# Side-chain changes in a minibinder against a PqqD family protein

This site on a PqqD family protein from Lentisphaerota posed a mixed chemical problem. Nonpolar side chains lay among acidic and basic ones, across strands, loops and helices, so a binder had to cover greasy surface without leaving buried polar groups unpaired. All structures and binding outcomes here were computed, not measured.

Target sequence: MKLNPFVMMREEFDGTGIVFDPDRNKAISLNSTGVAVWKVLASGGTEADAIHAILAEFSDVTEAQAKQDVAKFFGVLREKGLLTDE

Starting 92-residue minibinder: SLPEYEKVSVQDILNEIQNLLKNEKNFKLIVKKFGEKKIKESFKIFYEAQGKFEKLYKSGDYSEKELNEVKLKMRDSFGILFEILFEILKSQ

The predicted pose of the binder on its target:
């Protein structure tokens, strides 16, 4: 599982982020949770690592909810061509 | 909260940078940090690379090397332009 190597992400001071995809000439903004997940992926982390990061950052989230949320977010990233199944 | 995203127009980002640079204080700040040449070249490179990418994609007549060179130019020039935006917003 690997991020598109041509994609750029830059974090803002408020913890949100901007992602630019040159393949599609498109940008998206991420909330702070999305940035946290992105950073795990950018460092070579797994889906389990992303779930762990969410659980560590948000005290009101169950493991079941974090798994569902991460899986949904990864699905979006795959559909947008930002994440591959390598 | 949930990891969330929102679509953002690349052209809107570029237009915002250009609009902010019309302010003399912002322009002087960015010229001091980056140099006037680098500002102009970054916009030029991005728009030229964006146009070339579109032409190559439509034609389908390109090598992987040629396409990757264009994508890197887009990414690198956009990165500089976004840093310019960040520096202006940080200064406010």
């Amino acid at each position: 599982m690997k991020l598109n190597p041509f994609v750029m992400m830059r974090e803002e001071f408020d913890g949100t982020g901007i992602v630019f995809d040159p393949d599609r000439n498109k940008a998206i903004s991420l909330n702070s949770t999305g940035v946290a997940v992105w950073k795990v992926l950018a460092s070579g982390g797994t889906e389990a690592d992303a779930i762990h990061a969410i659980l560590a950052e948000f005290s009101d989230v169950t493991e079941a909810q974090a798994k569902q949320d991460v899986a949904k977010f990864f699905g979006v990233l795959r559909e947008k061509g930002l994440l591959t199944d390598e | 909260s949930l990891p969330e995203y929102e679509k953002v127009s690349v052209q809107d980002i570029l237009n915002e940078i250009q609009n902010l640079l019309k302010n003399e204080k912002n322009f002087k700040l960015i010229v001091k940090k980056f140099g006037e040449k680098k500002i102009k070249e970054s916009f030029k490179i991005f728009y030229e690379a964006q146009g070339k990418f579109e032409k190559l994609y439509k034609s389908g007549d390109y090598s992987e090397k040629e396409l990757n060179e264009v994508k890197l130019k887009m990414r690198d020039s956009f990165g500089i332009l976004f840093e310019i935006l960040f520096e202006i917003l940080k200064s406010q």

Each step changed the reference, meaning the best design so far. Target residues are labelled as such; all others belong to the binder.

## Step 1: P3N and V8S

Loop residue P3 lay against target T33, D69 and F73, while V8 paired its backbone with target A27 and touched target I28 and S29. The P3N/V8S variant showed reduced predicted binding and was set aside. It could not be placed reliably on the target, so its contacts offered no explanation.

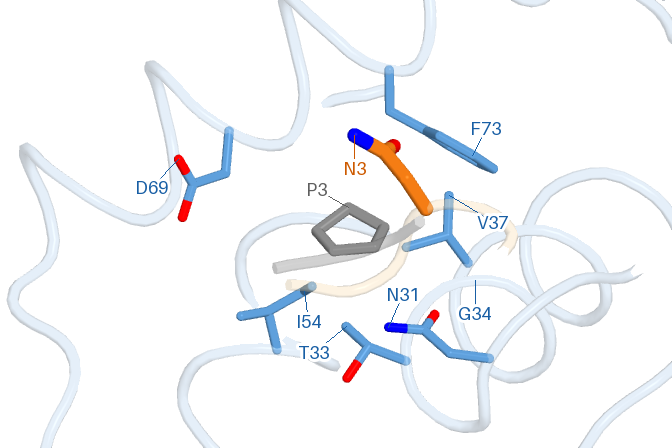
P3N, overlaid on the earlier design's pose near target T33, D69 and F73, with the old side chain gray, the new one orange and target residues blue. In every panel, a dashed line is a polar contact in that particular model; the description keeps to bonds found in a majority of the models.

## Step 2: F53R

F53, in helix 3, rested against target D23. Carrying F53R, the binder was predicted to bind far better, and it became the reference. R53 hydrogen-bonded to the backbone of target P22 and D23 and touched target R24, while Y57 gained a hydrogen bond to target D23. This polar loop probably suited arginine's flexible reach and multiple donors.

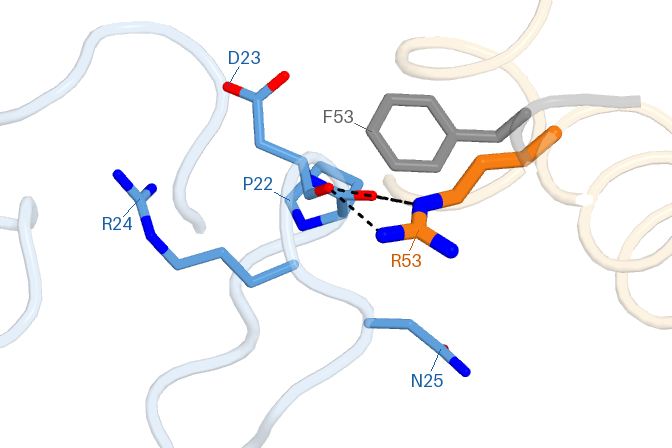
F53R beside target P22, D23, R24 and N25.

## Step 3: V8F and F78I

V8 contacted target A27 and I28; F78, in helix 4, covered target M8 and F20. The variant was expected to keep about the same affinity and was not adopted. F8 retained the backbone pairing and added target S29. I78 lost target M8, but F82 reached it instead, possibly compensating.

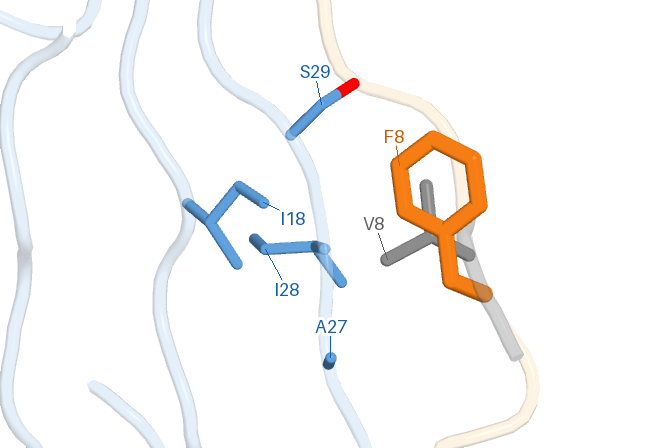
V8F beside target A27, I28 and S29.

## Step 4: K7E and Y57K

K7, in the binder's strand, sat near the like charge of target K80; Y57, in helix 3, hydrogen-bonded to target D23. Modelled target engagement improved, and both changes entered the reference. E7 formed a salt bridge with target K80, and K57 another with target D23. Better charge matching was the likely cause, though neither change was tested alone.

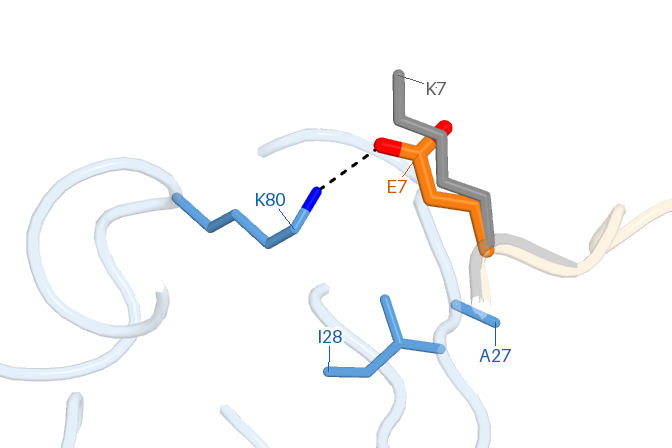
K7E near target I28 and K80.

## Step 5: V8S and R53F

V8 lay against target A27 and I28, and R53 bonded to the backbone of target P22 and D23. The variant showed reduced computed binding and was dropped. S8 kept the backbone pairing but lost the packing, F53 merely touched target D23, and the K57 salt bridge disappeared. Step 2 implicated arginine's removal, though serine may have contributed.

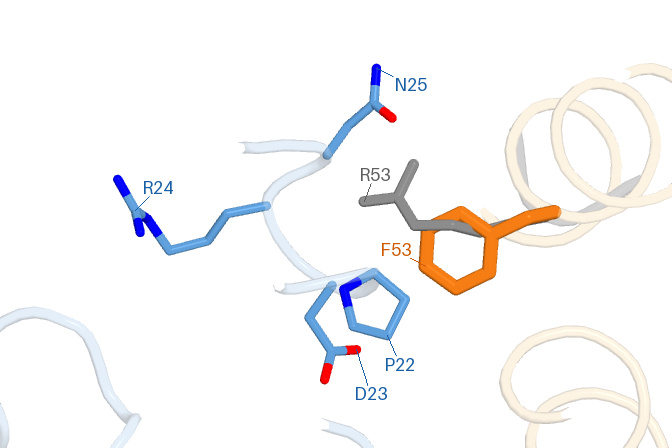
R53F at the target loop around P22, D23 and R24.

## Step 6: L67W and N68T

In helix 4, L67 grazed target D23 and N68 leaned on target F6. Carrying both changes, the binder was predicted to bind much like the reference, which stayed. T68 still met target F6. W67 hydrogen-bonded to target D23 while K57 lost its salt bridge there, perhaps an even exchange.

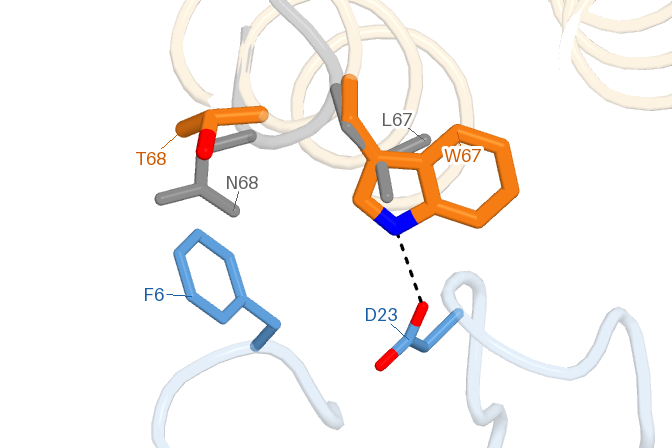
L67W and N68T near target F6 and D23.

## Step 7: E4I and R53F

Loop residue E4 made backbone hydrogen bonds with target N31, and R53 engaged target P22, D23 and R24. The variant was expected to lose affinity and was not kept. I4 touched target N31, T33 and F73, but backbone bonds from positions 1, 2 and 4 vanished, as did the hydrogen bonds at 53. Either loss could have mattered.

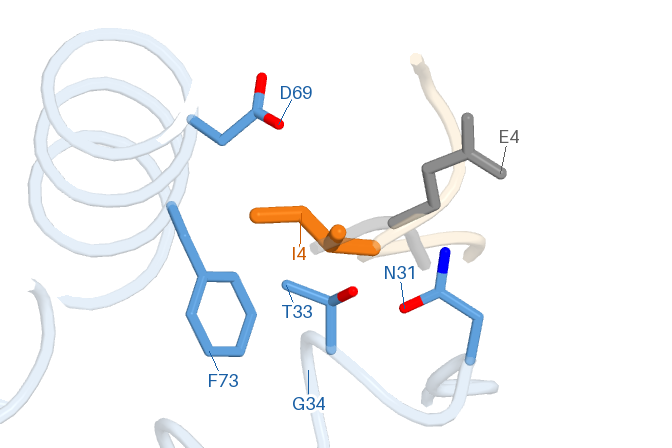
E4I near target N31, T33 and F73.

## Step 8: R75F

R75, in helix 4, hydrogen-bonded to the backbone of target P5 and lay along target F6 and M8. Predicted engagement fell far below that of the reference, so arginine stayed. F75 retained only target M8. A rigid ring with no donor apparently could not replace arginine's combination of packing and backbone bonding.

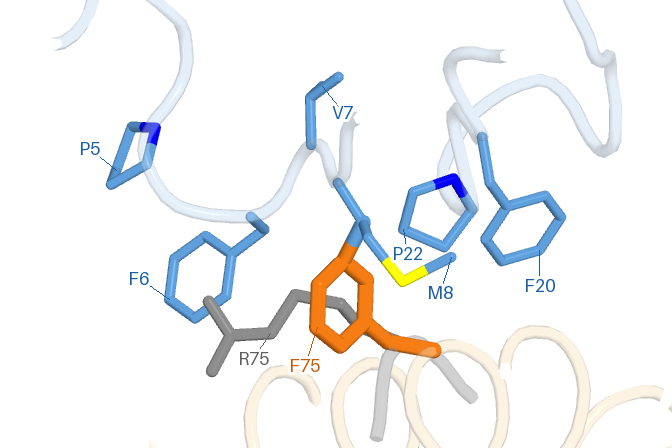
R75F beside target P5, F6 and M8.

## Step 9: E4V

E4 touched target N31 and bonded to it through the backbone. The E4V variant showed reduced predicted binding and was discarded. V4 kept those interactions, although a contact between P3 and target I54 was lost. The contacts explained little; this loop position may prefer a polar side chain.

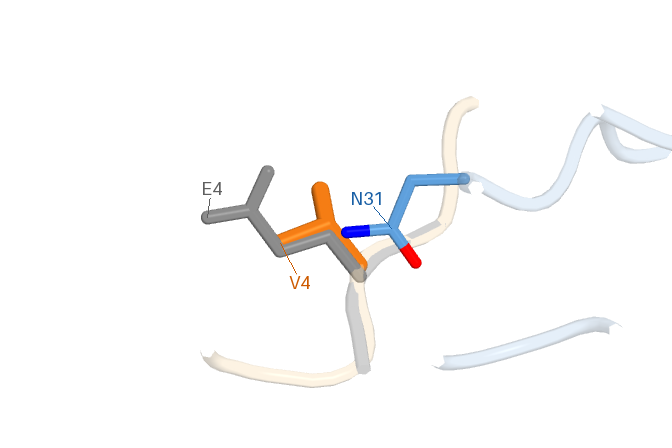
E4V beside target N31.

## Step 10: R53W and N68I

R53 bonded to the backbone of target P22 and D23, and N68 touched target F6. Carrying R53W and N68I, the binder was predicted to bind far worse than the reference, which was retained. I68 still met target F6. W53 kept the bond to target P22 but not to target D23, and K57 lost its salt bridge. Tryptophan's bulk and single donor were plausible causes, though the change was not isolated.

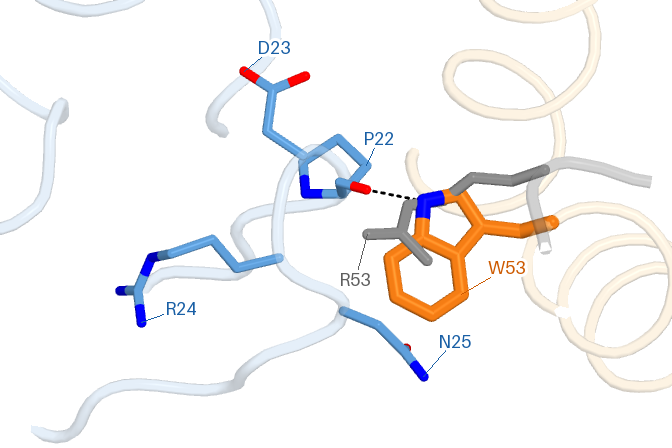
R53W beside target P22, D23, R24 and N25.

## Step 11: E7Y and K90L

E7 paired with target K80, and K90, late in helix 4, touched target F13. The variant was expected to lose affinity and was set aside. Y7 contacted target K26 and I28 and hydrogen-bonded to target K80, while L90 made no lasting contact. Giving up the charge pair, the K90 contact or both probably outweighed the added packing.

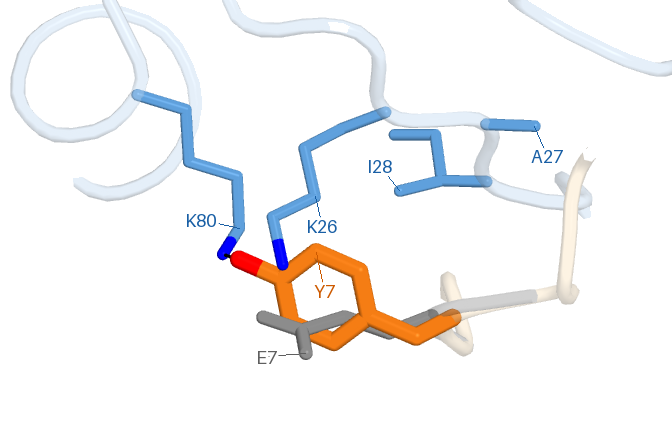
E7Y near target K26, I28 and K80.

## Step 12: N68W and K71W

N68 and K71 both touched target F6; K71 also met target P22 and formed a salt bridge with target D23. Computed engagement was reduced, and neither change was kept. The tryptophans preserved the packing without the bridge, but R75 lost its bond to target P5, and Q50 and R53 lost some packing. Two large rings may have displaced their neighbours.

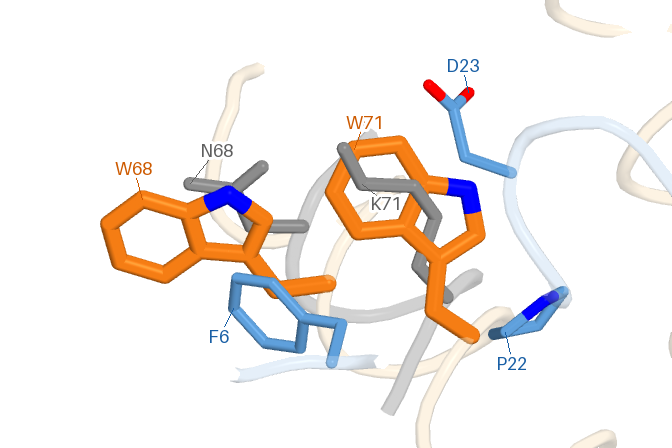
N68W and K71W near target F6, P22 and D23.

## Step 13: L2T and E83D

Loop residue L2 touched target D69 and made a backbone bond to target N31; E83, in helix 4, had no stable partner in the reference. The variant showed improved predicted binding and became the reference. T2 added a hydrogen bond to target D69, and D83 formed a salt bridge with target R10. Either new polar pairing could have supplied the gain.

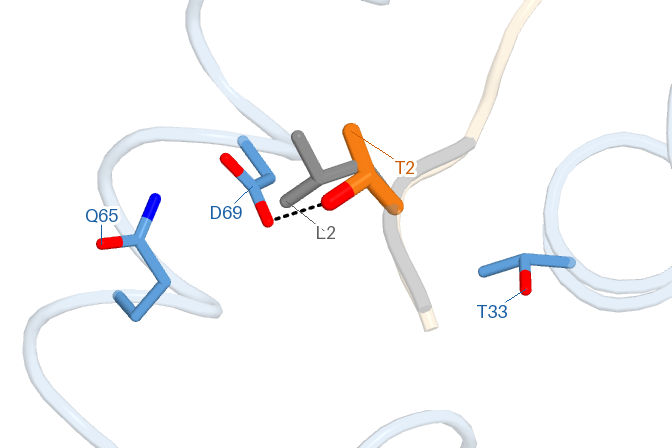
L2T near target T33, Q65 and D69.

## Step 14: R75K and D83P

R75 engaged target P5, F6 and M8, while D83 paired with target R10. Carrying both changes, the binder was predicted to bind far worse, and the reference stood. K75 preserved arginine's contacts, whereas P83 touched target R10 without a salt bridge. Proline may also have strained helix 4, although a cost from lysine could not be excluded.

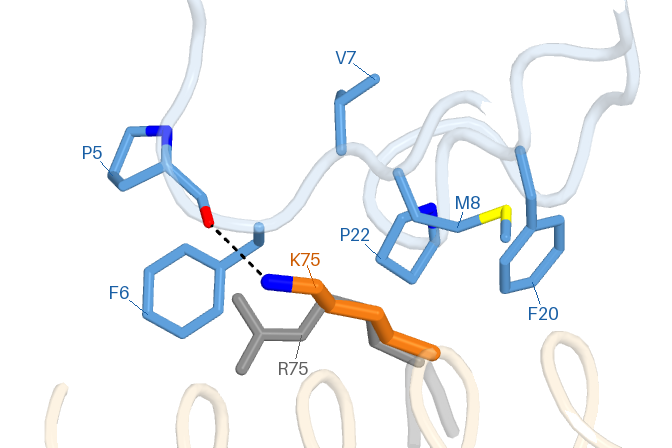
R75K beside target P5, F6 and M8.

## Step 15: K71F

K71 lay across target F6, P22 and D23, forming a salt bridge with the last. The K71F variant was expected to roughly keep the reference's affinity and was not adopted. F71 covered the same residues without the bridge, suggesting that packing mattered more than charge here.

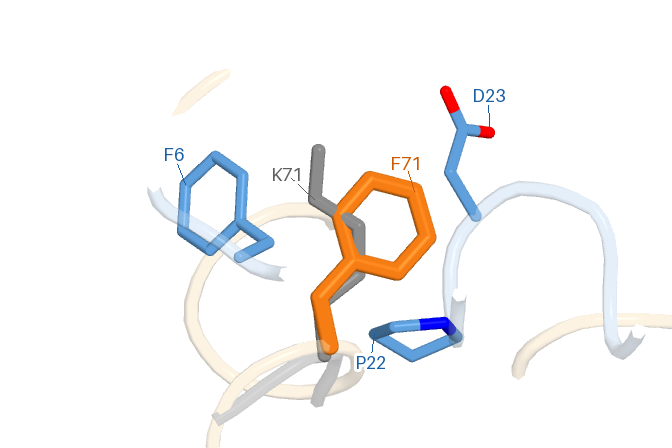
K71F against target F6, P22 and D23.

## Step 16: F82L

F82, in helix 4, rested on target strand residues R10, E12 and I18. Modelled engagement improved, and F82L was carried forward. L82 exchanged target E12 for target M8, which F78 released. I13 reached target I18, and D83 and F86 settled against target R10. The smaller side chain probably let its neighbours fit more closely.

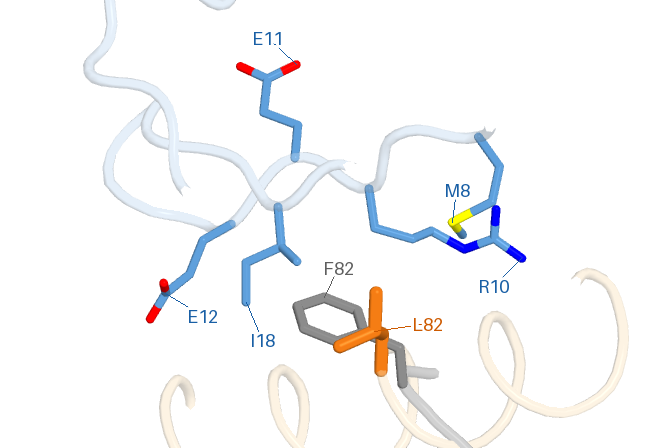
F82L among target M8, R10, E12 and I18.

## Step 17: E4T and K71M

E4 bonded to target N31, and K71 contacted target F6, P22 and D23. The variant showed essentially unchanged predicted binding and was not kept. T4 added a hydrogen bond to target N31, while M71 kept the packing without the salt bridge. Both changes seemed tolerable, though opposing effects could have cancelled.

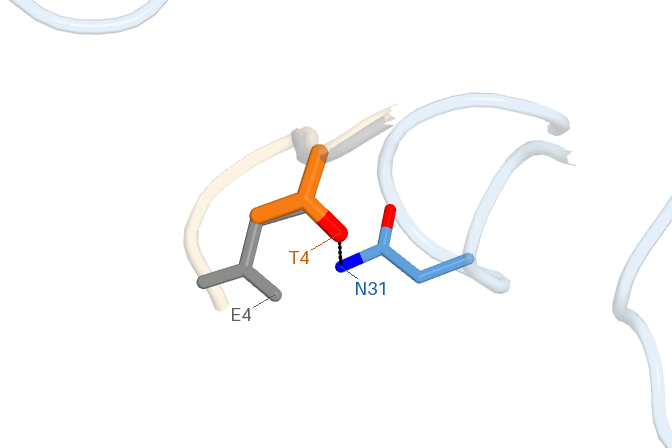
E4T beside target N31.

## Step 18: G79D

G79, in helix 4, only brushed target M8 and R10. Carrying G79D, the binder was predicted to bind about as well as the reference, so glycine stayed. D79 touched target M8 and formed a salt bridge and a backbone hydrogen bond with target R10, while I13 lost target I18. With D83 already paired to that arginine, another acid may have added little.

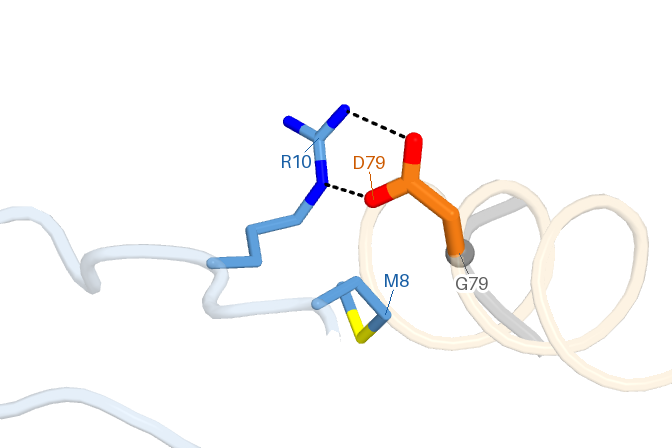
G79D near target M8 and R10.

## Step 19: S1N

The terminal S1 touched target F58 and V61 and hydrogen-bonded to target D60. The S1N variant was expected to keep a similar affinity and was not adopted. N1 made the same contacts, suggesting that either small polar residue could serve.

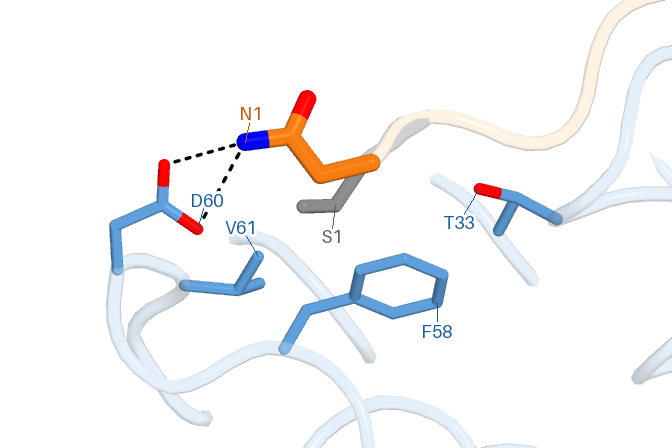
S1N near target F58, D60 and V61.

## The final design

The best design overall came from step 16. It carried L2T, K7E, F53R, Y57K, F82L and E83D, had a confidently modelled interface, and was predicted to bind far better than the start.

Final sequence: STPEYEEVSVQDILNEIQNLLKNEKNFKLIVKKFGEKKIKESFKIFYEAQGKREKLKKSGDYSEKELNEVKLKMRDSFGILLDILFEILKSQ

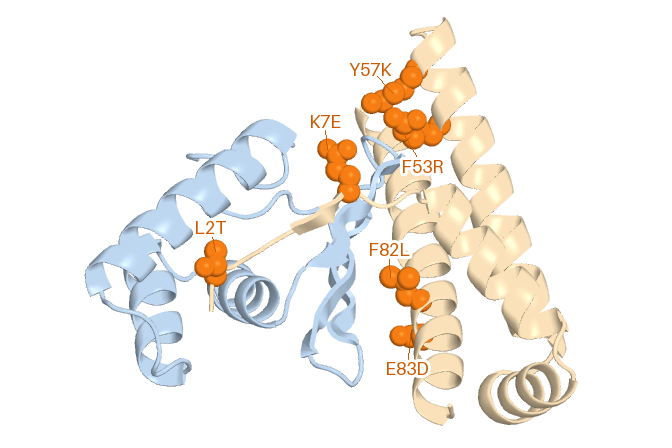
The whole final complex, with the target pale blue, the binder pale orange and side chains that differ from the start as orange spheres.

## What this target wants from a binder

The predictions most clearly favored arginine at binder positions 53 and 75, hydrogen-bonding to the target's loop backbone at P22 and D23, and at P5, respectively. Phenylalanine fared far worse at either position. At 82 they favored leucine over phenylalanine, within a nonpolar face where V10, I13, F46, M74, F78 and L82 together covered target M8, I18 and F20.

Paired changes gave less certain support to an acid at 7 facing target K80, lysine at 57 facing target D23, aspartate at 83 facing target R10, and threonine at 2 facing target D69. The favored models also kept the backbone pairing of binder positions 4, 6 and 8 with target N31, S29 and A27, with a polar side chain at 4. Position 71 accepted lysine, phenylalanine or methionine, and further polar contacts from 67 or 79 brought no evident gain.

The predictions disfavored valine at 4 and, in combination with other changes, asparagine at 3, serine at 8, tryptophan at 53 and proline at 83. They also argued against placing tryptophans together at 68 and 71.